# Substitutions in a minibinder against invasion associated locus B (IalB) protein

Target, IalB from Kiloniellaceae (possibly one domain of the protein): MTLMQKPAVKILAFALTATISLATGSALAEDSNKDLGEYKKWQAHSYVDAGAKVCNMWSEPTKHEEGGKQRGQIFAFITHRASSKRFHEVSFDMGYPLKSGSEVTVKIGSKTFKLFTQDSSAFAFKEDDKALVKAMRGGSTMIVTGESQRGTKTKDTYSLSGFTKAHNTISKACKAGKL

Starting design, a 66-residue minibinder: MRKLTKEEFIRLAREFVEKYDLPPRVLDRAIAEANTSDVDTGSFRQFRRDYRYAAGKLIAADDDDE

In silico complex, binder last:
């Protein structure tokens, strides 16, 4: 029954197939980036990284004021890390090195949140994540302000249109439950 | 600058995150960037520079080899 012990040709074919399959194993649908849809200005994705499922949504500002300086990528993120049971984490990429020790301010209607910073990124404090997401679900526009290392202030305007649908989508995909 | 596919940019970003033991969020950013913009070797160089302080400035030495 095990008739292929001696032919080296079968080993080469198996090794090539195994190599190709293993090399593209990270491209398996469940191990790769999965598009969950675009909801107005908000995009939703899920992916698996080293067995850990992540559901993420992001948007770019619809208007930004940079004081004449070049900026990198500017994003708002809501992230669920299902395997570690970390849900509704809010963060931003500001596209420039933030002033050390500074806070980024997020305003939605009458609500204001202060975020801590590292490098070019700003993060909601853990105790604020849910309240900030609730504000985003109920809001129309989000204003994000920050200060560069050189003291230049920026103001980024995000649309919250489609936020609730995107948030529902990633929350279902990662089984985040209700806020 | 040589164009990169979305998949190649994400693969390079994953290798970078693993090499410097960076927070998983850095990969989240790379996936967003690759799905939002055309990416190339210049985009990847800038992506690495955005996290140079998190990686303890080891990135500058590696950049000189590219």
């Amino acid at each position: 029954m095990t008739l292929m012990q001696k032919p080296a040709v079968k080993i080469l074919a198996f090794a090539l197939t195994a190599t190709i399959s293993l090399a593209t194993g990270s491209a398996l649908a469940e191990d790769s980036n999965k598009d969950l849809g675009e909801y107005k200005k908000w995009q939703a994705h899920s992916y698996v990284d080293a067995g850990a499922k992540v559901c993420n949504m992001w948007s770019e500002p619809t208007k930004h004021e940079e004081g004449g300086k070049q900026r990198g990528q500017i994003f708002a993120f809501i992230t669920h890390r299902a395997s570690s049971k970390r849900f509704h984490e809010v963060s931003f990429d500001m596209g420039y090195p933030l002033k050390s020790g500074s806070e980024v301010t997020v305003k939605i209607g009458s609500k204001t949140f202060k975020l801590f910073t590292q490098d070019s990124s700003a993060f909601a404090f853990k105790e604020d994540d849910k309240a900030l997401v609730k504000a985003m679900r109920g809001g129309s526009t989000m204003i994000v302000t920050g200060e560069s290392q050189r003291g230049t202030k920026t103001k980024d305007t995000y649309s919250l249109s489609g936020f609730t649908k995107a948030h529902n989508t990633i929350s279902k995909a990662c089984k985040a439950g209700k806020l | 600058m040589r164009k990169l596919t979305k998949e190649e940019f994400i693969r390079l970003a994953r290798e970078f995150v693993e090499k410097y033991d960076l927070p998983p969020r850095v990969l989240d950013r790379a996936i967003a960037e690759a799905n939002t913009s055309d990416v190339d070797t210049g985009s990847f160089r800038q992506f690495r520079r955005d996290y140079r302080y998190a990686a303890g400035k080891l990135i500058a030495a590696d950049d000189d080899d590219e």

The site lay mainly on the target's strands, with aromatic residues (His45, Tyr47, Trp58, Phe75, Phe77, Phe123), the charged Arg81 and Asp93, and loop residues including Glu60 and Gln73. The binder faced it with helix 2. All structures were computed, and the binding outcomes were judged from those models rather than measured.

## 1. Arg25Asn + Thr36Tyr

This variant was a far poorer predicted binder than the starting design. In binder helix 2, Arg25 had paired with target Asp93 and hydrogen-bonded to Ser91 and Ser121, while Thr36 had hydrogen-bonded to target Trp58. Asparagine is shorter and neutral, and tyrosine may have been too bulky, but no reliable complex emerged to distinguish these explanations.

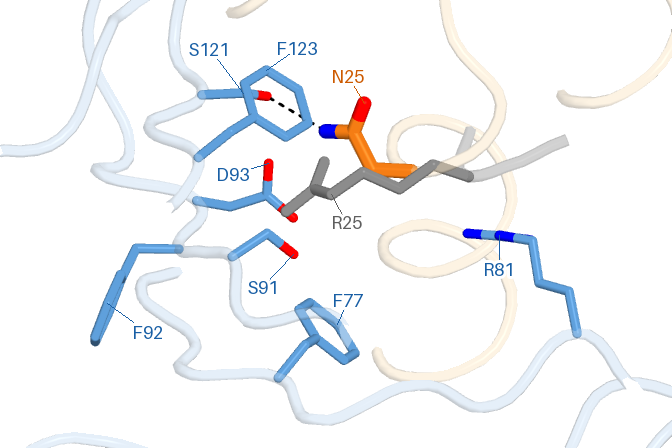
Arg25Asn near target Phe77, Asp93 and Phe123, with the old side chain gray, the new one orange and target residues blue. Only one of the repeated predictions is pictured each time, with dashes for its possible hydrogen bonds; the description keeps to bonds found in a majority of the models.

## 2. Arg14His + Arg29Tyr

The pair produced a large predicted loss. Binder Arg14 (helix 1) had formed a salt bridge with target Asp49, and Arg29 (helix 2) another with target Asp93. The variant could not be docked with confidence, perhaps because neither replacement offered a dependable positive charge.

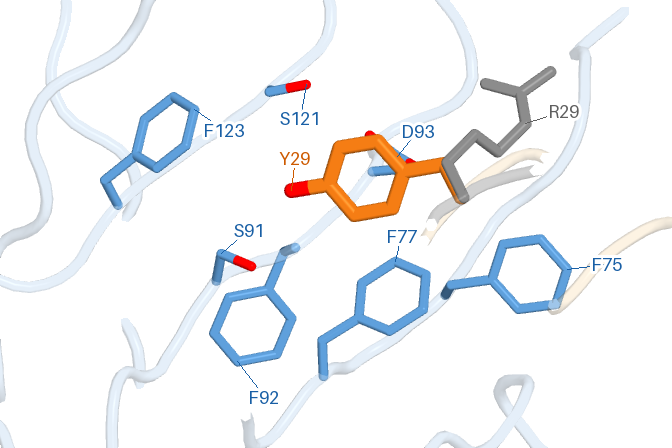
Arg29Tyr near target Phe75, Phe77 and Asp93, overlaid on the earlier design's pose.

## 3. Ala32Val + Asn35Asp

This design came out far behind in the prediction. Binder Ala32 had nestled against target Trp58, Phe75 and Phe77, and binder Asn35 against His45 and Trp58. A branched valine may have crowded these rings, or a charge beside them may have been costly; the model was too uncertain to say.

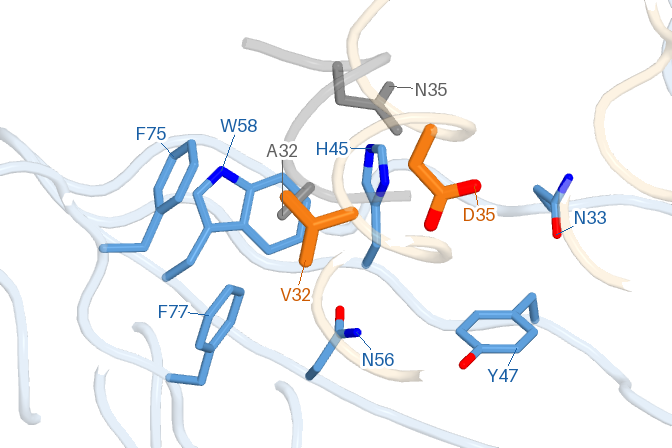
Ala32Val + Asn35Asp beside target His45, Trp58, Phe75 and Phe77.

## 4. Lys6Arg + Glu33Leu

The variant was expected to be a much weaker binder, and its placement was unresolved. Binder Lys6 had only grazed target Asn33, while binder Glu33 had rested against target Gln73. Leucine may suit that polar neighbor poorly, though such modest contacts hardly explain the size of the loss.

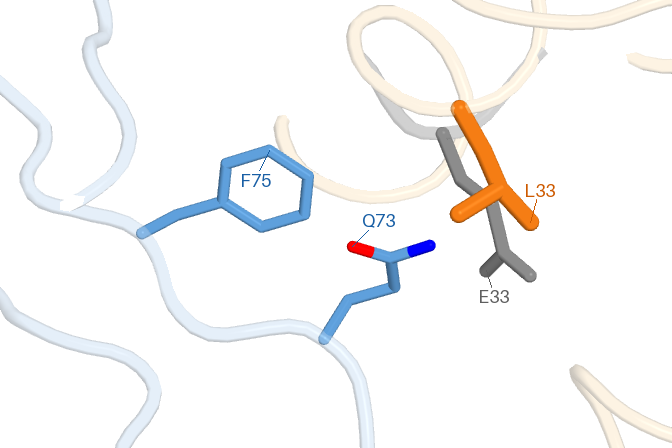
Glu33Leu near target Gln73 and Phe75.

## 5. Arg25Asn + Leu27Lys + Asp28Ile + Asn35Leu

These helix 2 substitutions gave a large predicted loss and no trustworthy binding mode. Binder Asp28 had hydrogen-bonded to target Tyr47 and paired with target Arg81, neither of which an isoleucine side chain can do. Binder Arg25's polar network and Leu27's contact with target Asp49 were altered too, so the cause was not isolated.

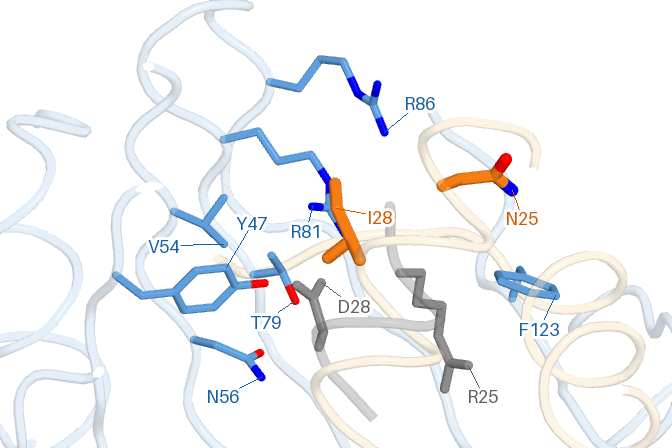
Arg25Asn + Asp28Ile near target Tyr47, Arg81 and Phe123, overlaid on the earlier design's pose.

## 6. Arg25Glu + Ala54Val

The result was a far poorer predicted binder, with no dependable complex. Binder Ala54, in a loop, had merely brushed target Asp119. The charge reversal at binder position 25 was the likelier cause, since glutamate would be repelled by target Asp93, the arginine's former partner.

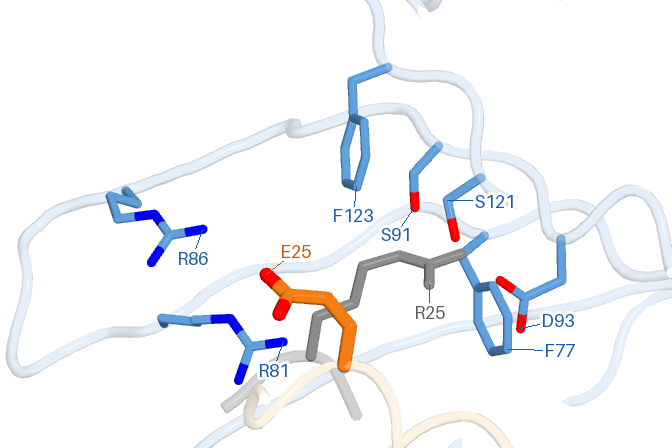
Arg25Glu near target Phe77, Asp93 and Phe123.

## 7. Arg25Lys + Ile31Gln

This variant fell far behind in the prediction. Binder Lys25 kept the salt bridge to target Asp93 but lost the arginine's hydrogen bonds and its contact with Phe77. Binder Gln31 still met target Tyr47, though with a polar group in place of a hydrophobic one, and the binder moved on the site. Preserving the charge was evidently not enough.

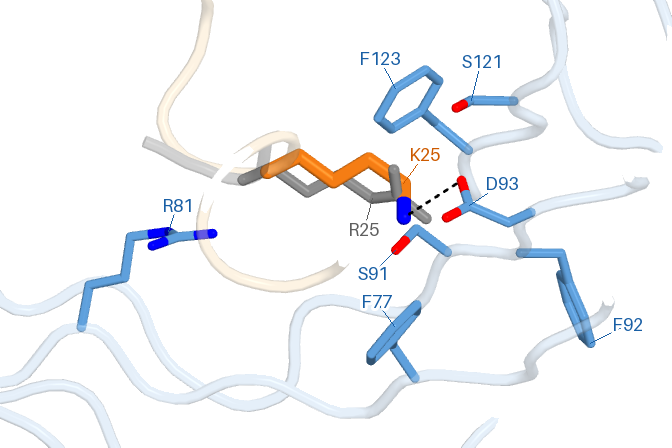
Arg25Lys near target Asp93, Ser121 and Phe123.

## 8. Asp28Ile + Arg29Asn + Ile31Arg + Ser37Thr

A much weaker binder was expected from this combination, and no convincing complex formed. It removed the charges through which binder Asp28 and Arg29 had engaged target Arg81 and Asp93, and put a charge where binder Ile31 had met target Tyr47. Any of these could have contributed. Binder Ser37 had made little contact. The starting design remained the current lead.

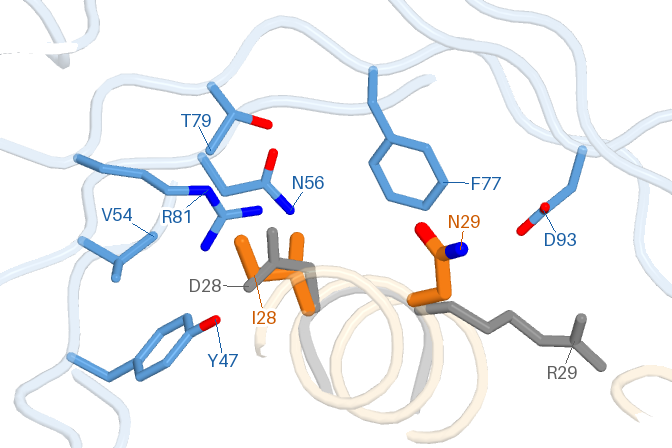
Asp28Ile + Arg29Asn near target Tyr47, Arg81 and Asp93, overlaid on the earlier design's pose.

## 9. Arg25Tyr + Tyr53Gly

This variant was a better predicted binder and became the current lead, with both substitutions carried forward. Binder Tyr25 gave up the arginine's polar network and lay against target Phe123, while Gly53 (helix 3) lost the contact with target Asp119. Binder Arg29 left target Gln73 and Phe75 to sit against Asp93, and binder Leu27 reached target Tyr47. Aromatic packing and this rearrangement may have outweighed the lost bonds, but neither substitution was tested alone.

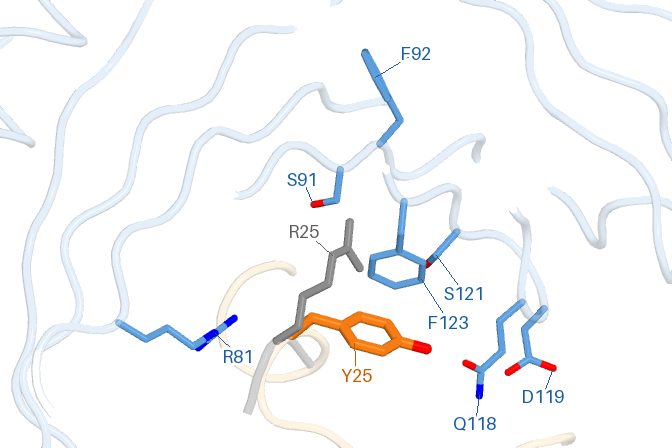
Arg25Tyr near target Ser121 and Phe123.

## 10. Tyr25Glu + Arg29Lys

Against the current lead, the pair was a large predicted loss, with no reliable placement. Glutamate removed the binder's ring from beside target Phe123. Binder Lys29 kept a positive charge but lacked the broad guanidinium group of the arginine, which had engaged target Phe77, Asp93 and Ser121. Both changes plausibly mattered.

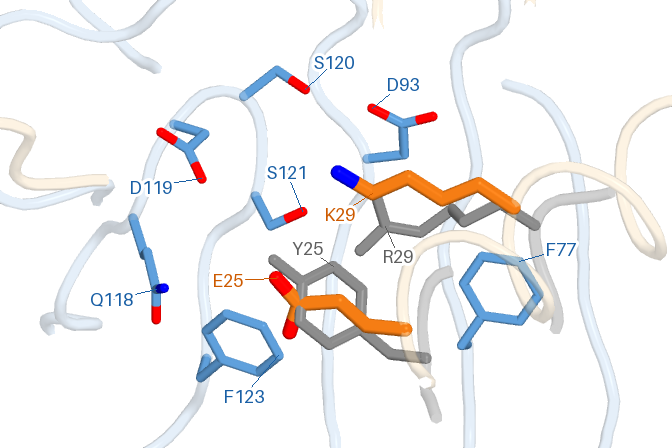
Tyr25Glu + Arg29Lys near target Phe77, Asp93 and Phe123, overlaid on the earlier design's pose.

## 11. Asp28Glu + Arg29Tyr

The design came out far behind in the prediction. Binder Glu28 still paired with target Arg81, but the longer side chain hydrogen-bonded to Asn56 and Thr79 instead of Tyr47. Binder Tyr29 lay against target Phe77 and Asp93 without a salt bridge, and binder Arg14 lost its pairing with target Asp49. The new hydrogen bonds apparently did not compensate.

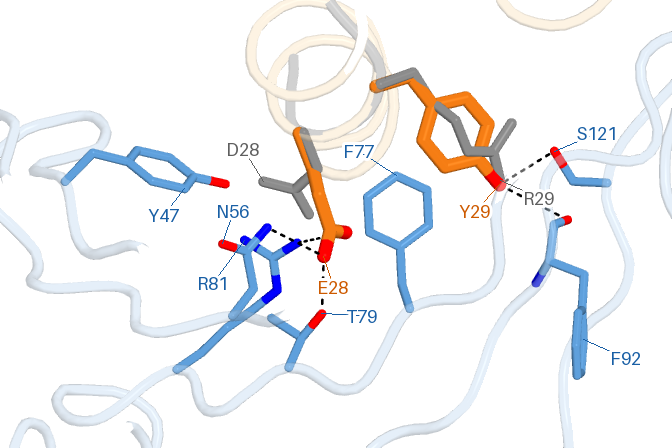
Asp28Glu + Arg29Tyr near target Tyr47, Asn56, Phe77 and Arg81.

## 12. Asp28Trp + Glu33Leu

This was a far poorer predicted binder, and its position on the target was uncertain. A bulky, neutral tryptophan could not be expected to reproduce binder Asp28's bonds to target Tyr47 and Arg81. Leucine again replaced the polar binder residue beside target Gln73.

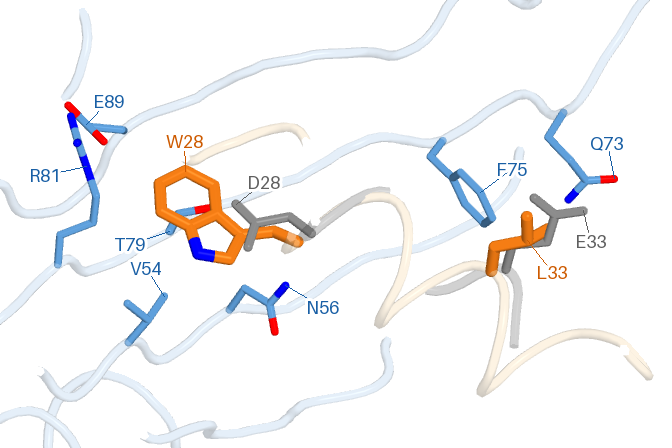
Asp28Trp + Glu33Leu near target Gln73, Phe75 and Arg81.

## 13. Ser37Arg + Tyr51Phe

These substitutions brought a predicted gain, and both entered the current lead. In the loop after binder helix 2, Ser37 had scarcely reached target Gln73; Arg37 hydrogen-bonded to it and formed a salt bridge with target Glu60. Binder Arg29 also returned to target Gln73 and Phe75, leaving Phe77 and Ser121. Binder position 51 remained marginal to target Asp93, so the arginine was the likelier source of the gain.

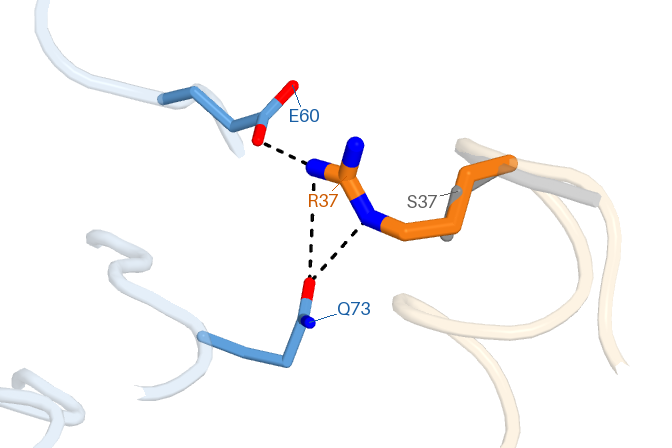
Ser37Arg beside target Glu60 and Gln73.

## 14. Ile10Glu + Tyr25Phe

The variant was expected to be a much weaker binder than the current lead. Binder Phe25 retained the contact with target Phe123 and added Ser121, while binder Glu10 gained a hydrogen bond to target Asn33. These contacts did not explain the loss. Replacing a hydrophobic residue may have destabilized helix 1, or the tyrosine hydroxyl may have mattered.

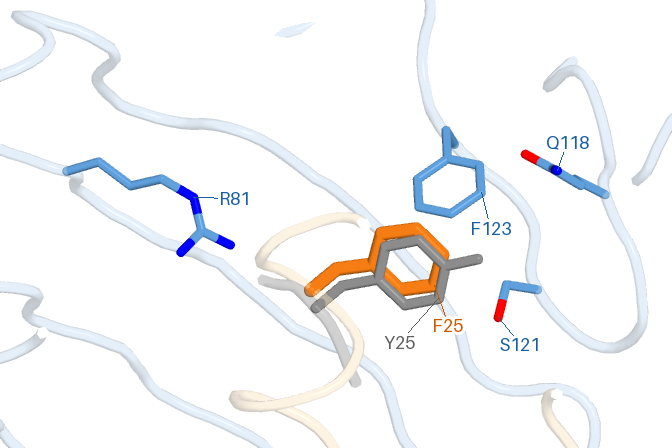
Tyr25Phe near target Ser121 and Phe123.

## 15. Glu7His + Arg37Met

This pair came out behind in the prediction. Binder Met37 still touched target Gln73 but lost the hydrogen bond to it and the salt bridge to Glu60, consistent with a role for the arginine's charged tip. Binder His7 also lost the contact Glu7 had made with target Glu30, so the effects could not be separated.

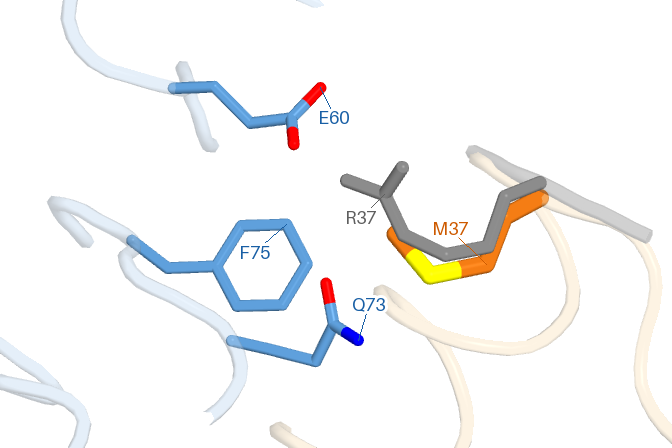
Arg37Met near target Glu60, Gln73 and Phe75.

## 16. Arg14Lys + Glu33Gln + Asn35His + Ala55Gly

The combination was a better predicted binder and became the current lead. Binder Gln33 stayed against target Gln73, His35 placed a ring against target Trp58, and Gly55 grazed target Gln118. Binder Thr36 switched its hydrogen bond from target Trp58 to Gln73, which lost its bond to binder Arg37. Binder Lys14 made no lasting contact, suggesting that the salt bridge to target Asp49 was dispensable. No single substitution could be credited.

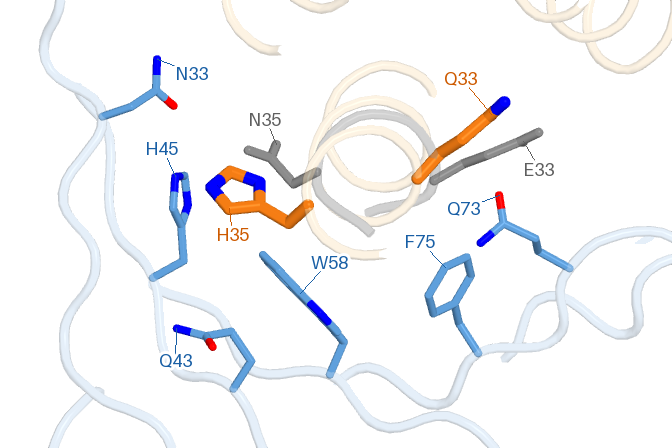
Glu33Gln + Asn35His near target His45, Trp58 and Gln73.

## 17. Asp28Lys + Arg29Tyr

A large predicted loss followed, and no credible complex was found. Lysine put a positive charge where binder Asp28 had faced target Arg81, and tyrosine removed the charge with which binder Arg29 had paired with target Asp93. Losing these adjacent salt bridges probably undermined the docking of helix 2.

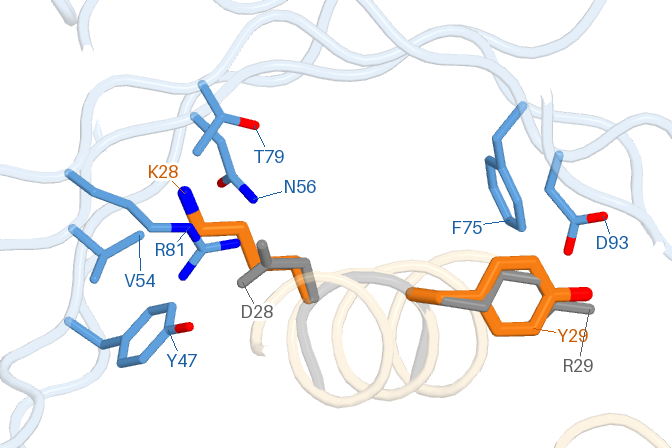
Asp28Lys + Arg29Tyr near target Tyr47, Arg81 and Asp93, overlaid on the earlier design's pose.

## 18. Asp28Ser + Ile31Thr

This variant was expected to be a much weaker binder. Binder Ser28 kept the hydrogen bond to target Tyr47 but not the salt bridge to Arg81. Binder Ile31 had spanned target His45, Tyr47 and Trp58, whereas the smaller threonine reached only Trp58, and the binder settled differently. Lost charge and lost hydrophobic coverage may both have contributed.

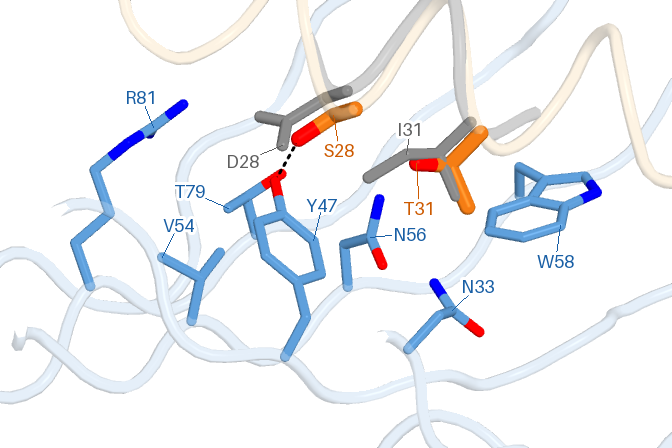
Asp28Ser + Ile31Thr near target Tyr47, Trp58 and Arg81.

## Final design and preferences of the site

The best design was variant 16, a far better predicted binder than the start, with a confidently modelled interface. It carried Arg14Lys + Arg25Tyr + Glu33Gln + Asn35His + Ser37Arg + Tyr51Phe + Tyr53Gly + Ala55Gly.

Final sequence: MRKLTKEEFIRLAKEFVEKYDLPPYVLDRAIAQAHTRDVDTGSFRQFRRDFRGAGGKLIAADDDDE

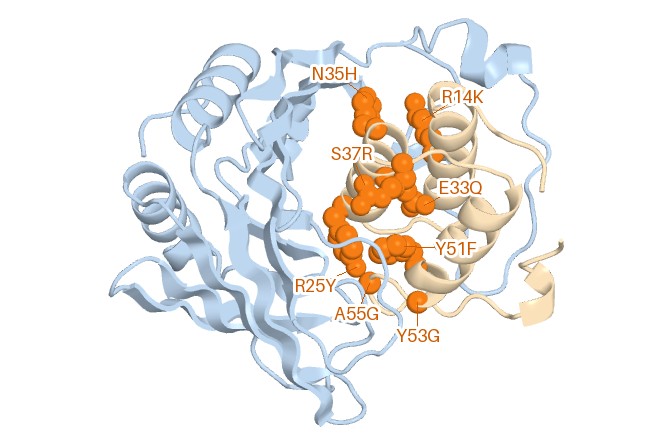
The final complex, with the target pale blue, the binder pale orange and side chains differing from the start as orange spheres.

Because substitutions always came in groups, the preferences at individual positions are inferences. The predictions favored a binder helix 2 held by complementary charges: Asp28 facing target Arg81 and Tyr47, and Arg29 facing target Asp93. Every variant that replaced either fell far behind, even with a residue of the same charge. Binder Arg37 extended this pattern to target Glu60.

Against the target's aromatic surface, the predictions favored hydrophobic Ile31 on His45, Tyr47 and Trp58, small Ala32 among Trp58, Phe75 and Phe77, and Tyr25 beside Phe123. Histidine at binder position 35 was accommodated beside target Trp58, as were polar Gln33 and Thr36 beside target Gln73.

The predictions argued against disturbing binder Asp28 or Arg29, making position 31 polar, enlarging position 32 or 36, or placing glutamate at 25 or leucine at 33. Added hydrogen bonds alone did not ensure a predicted gain.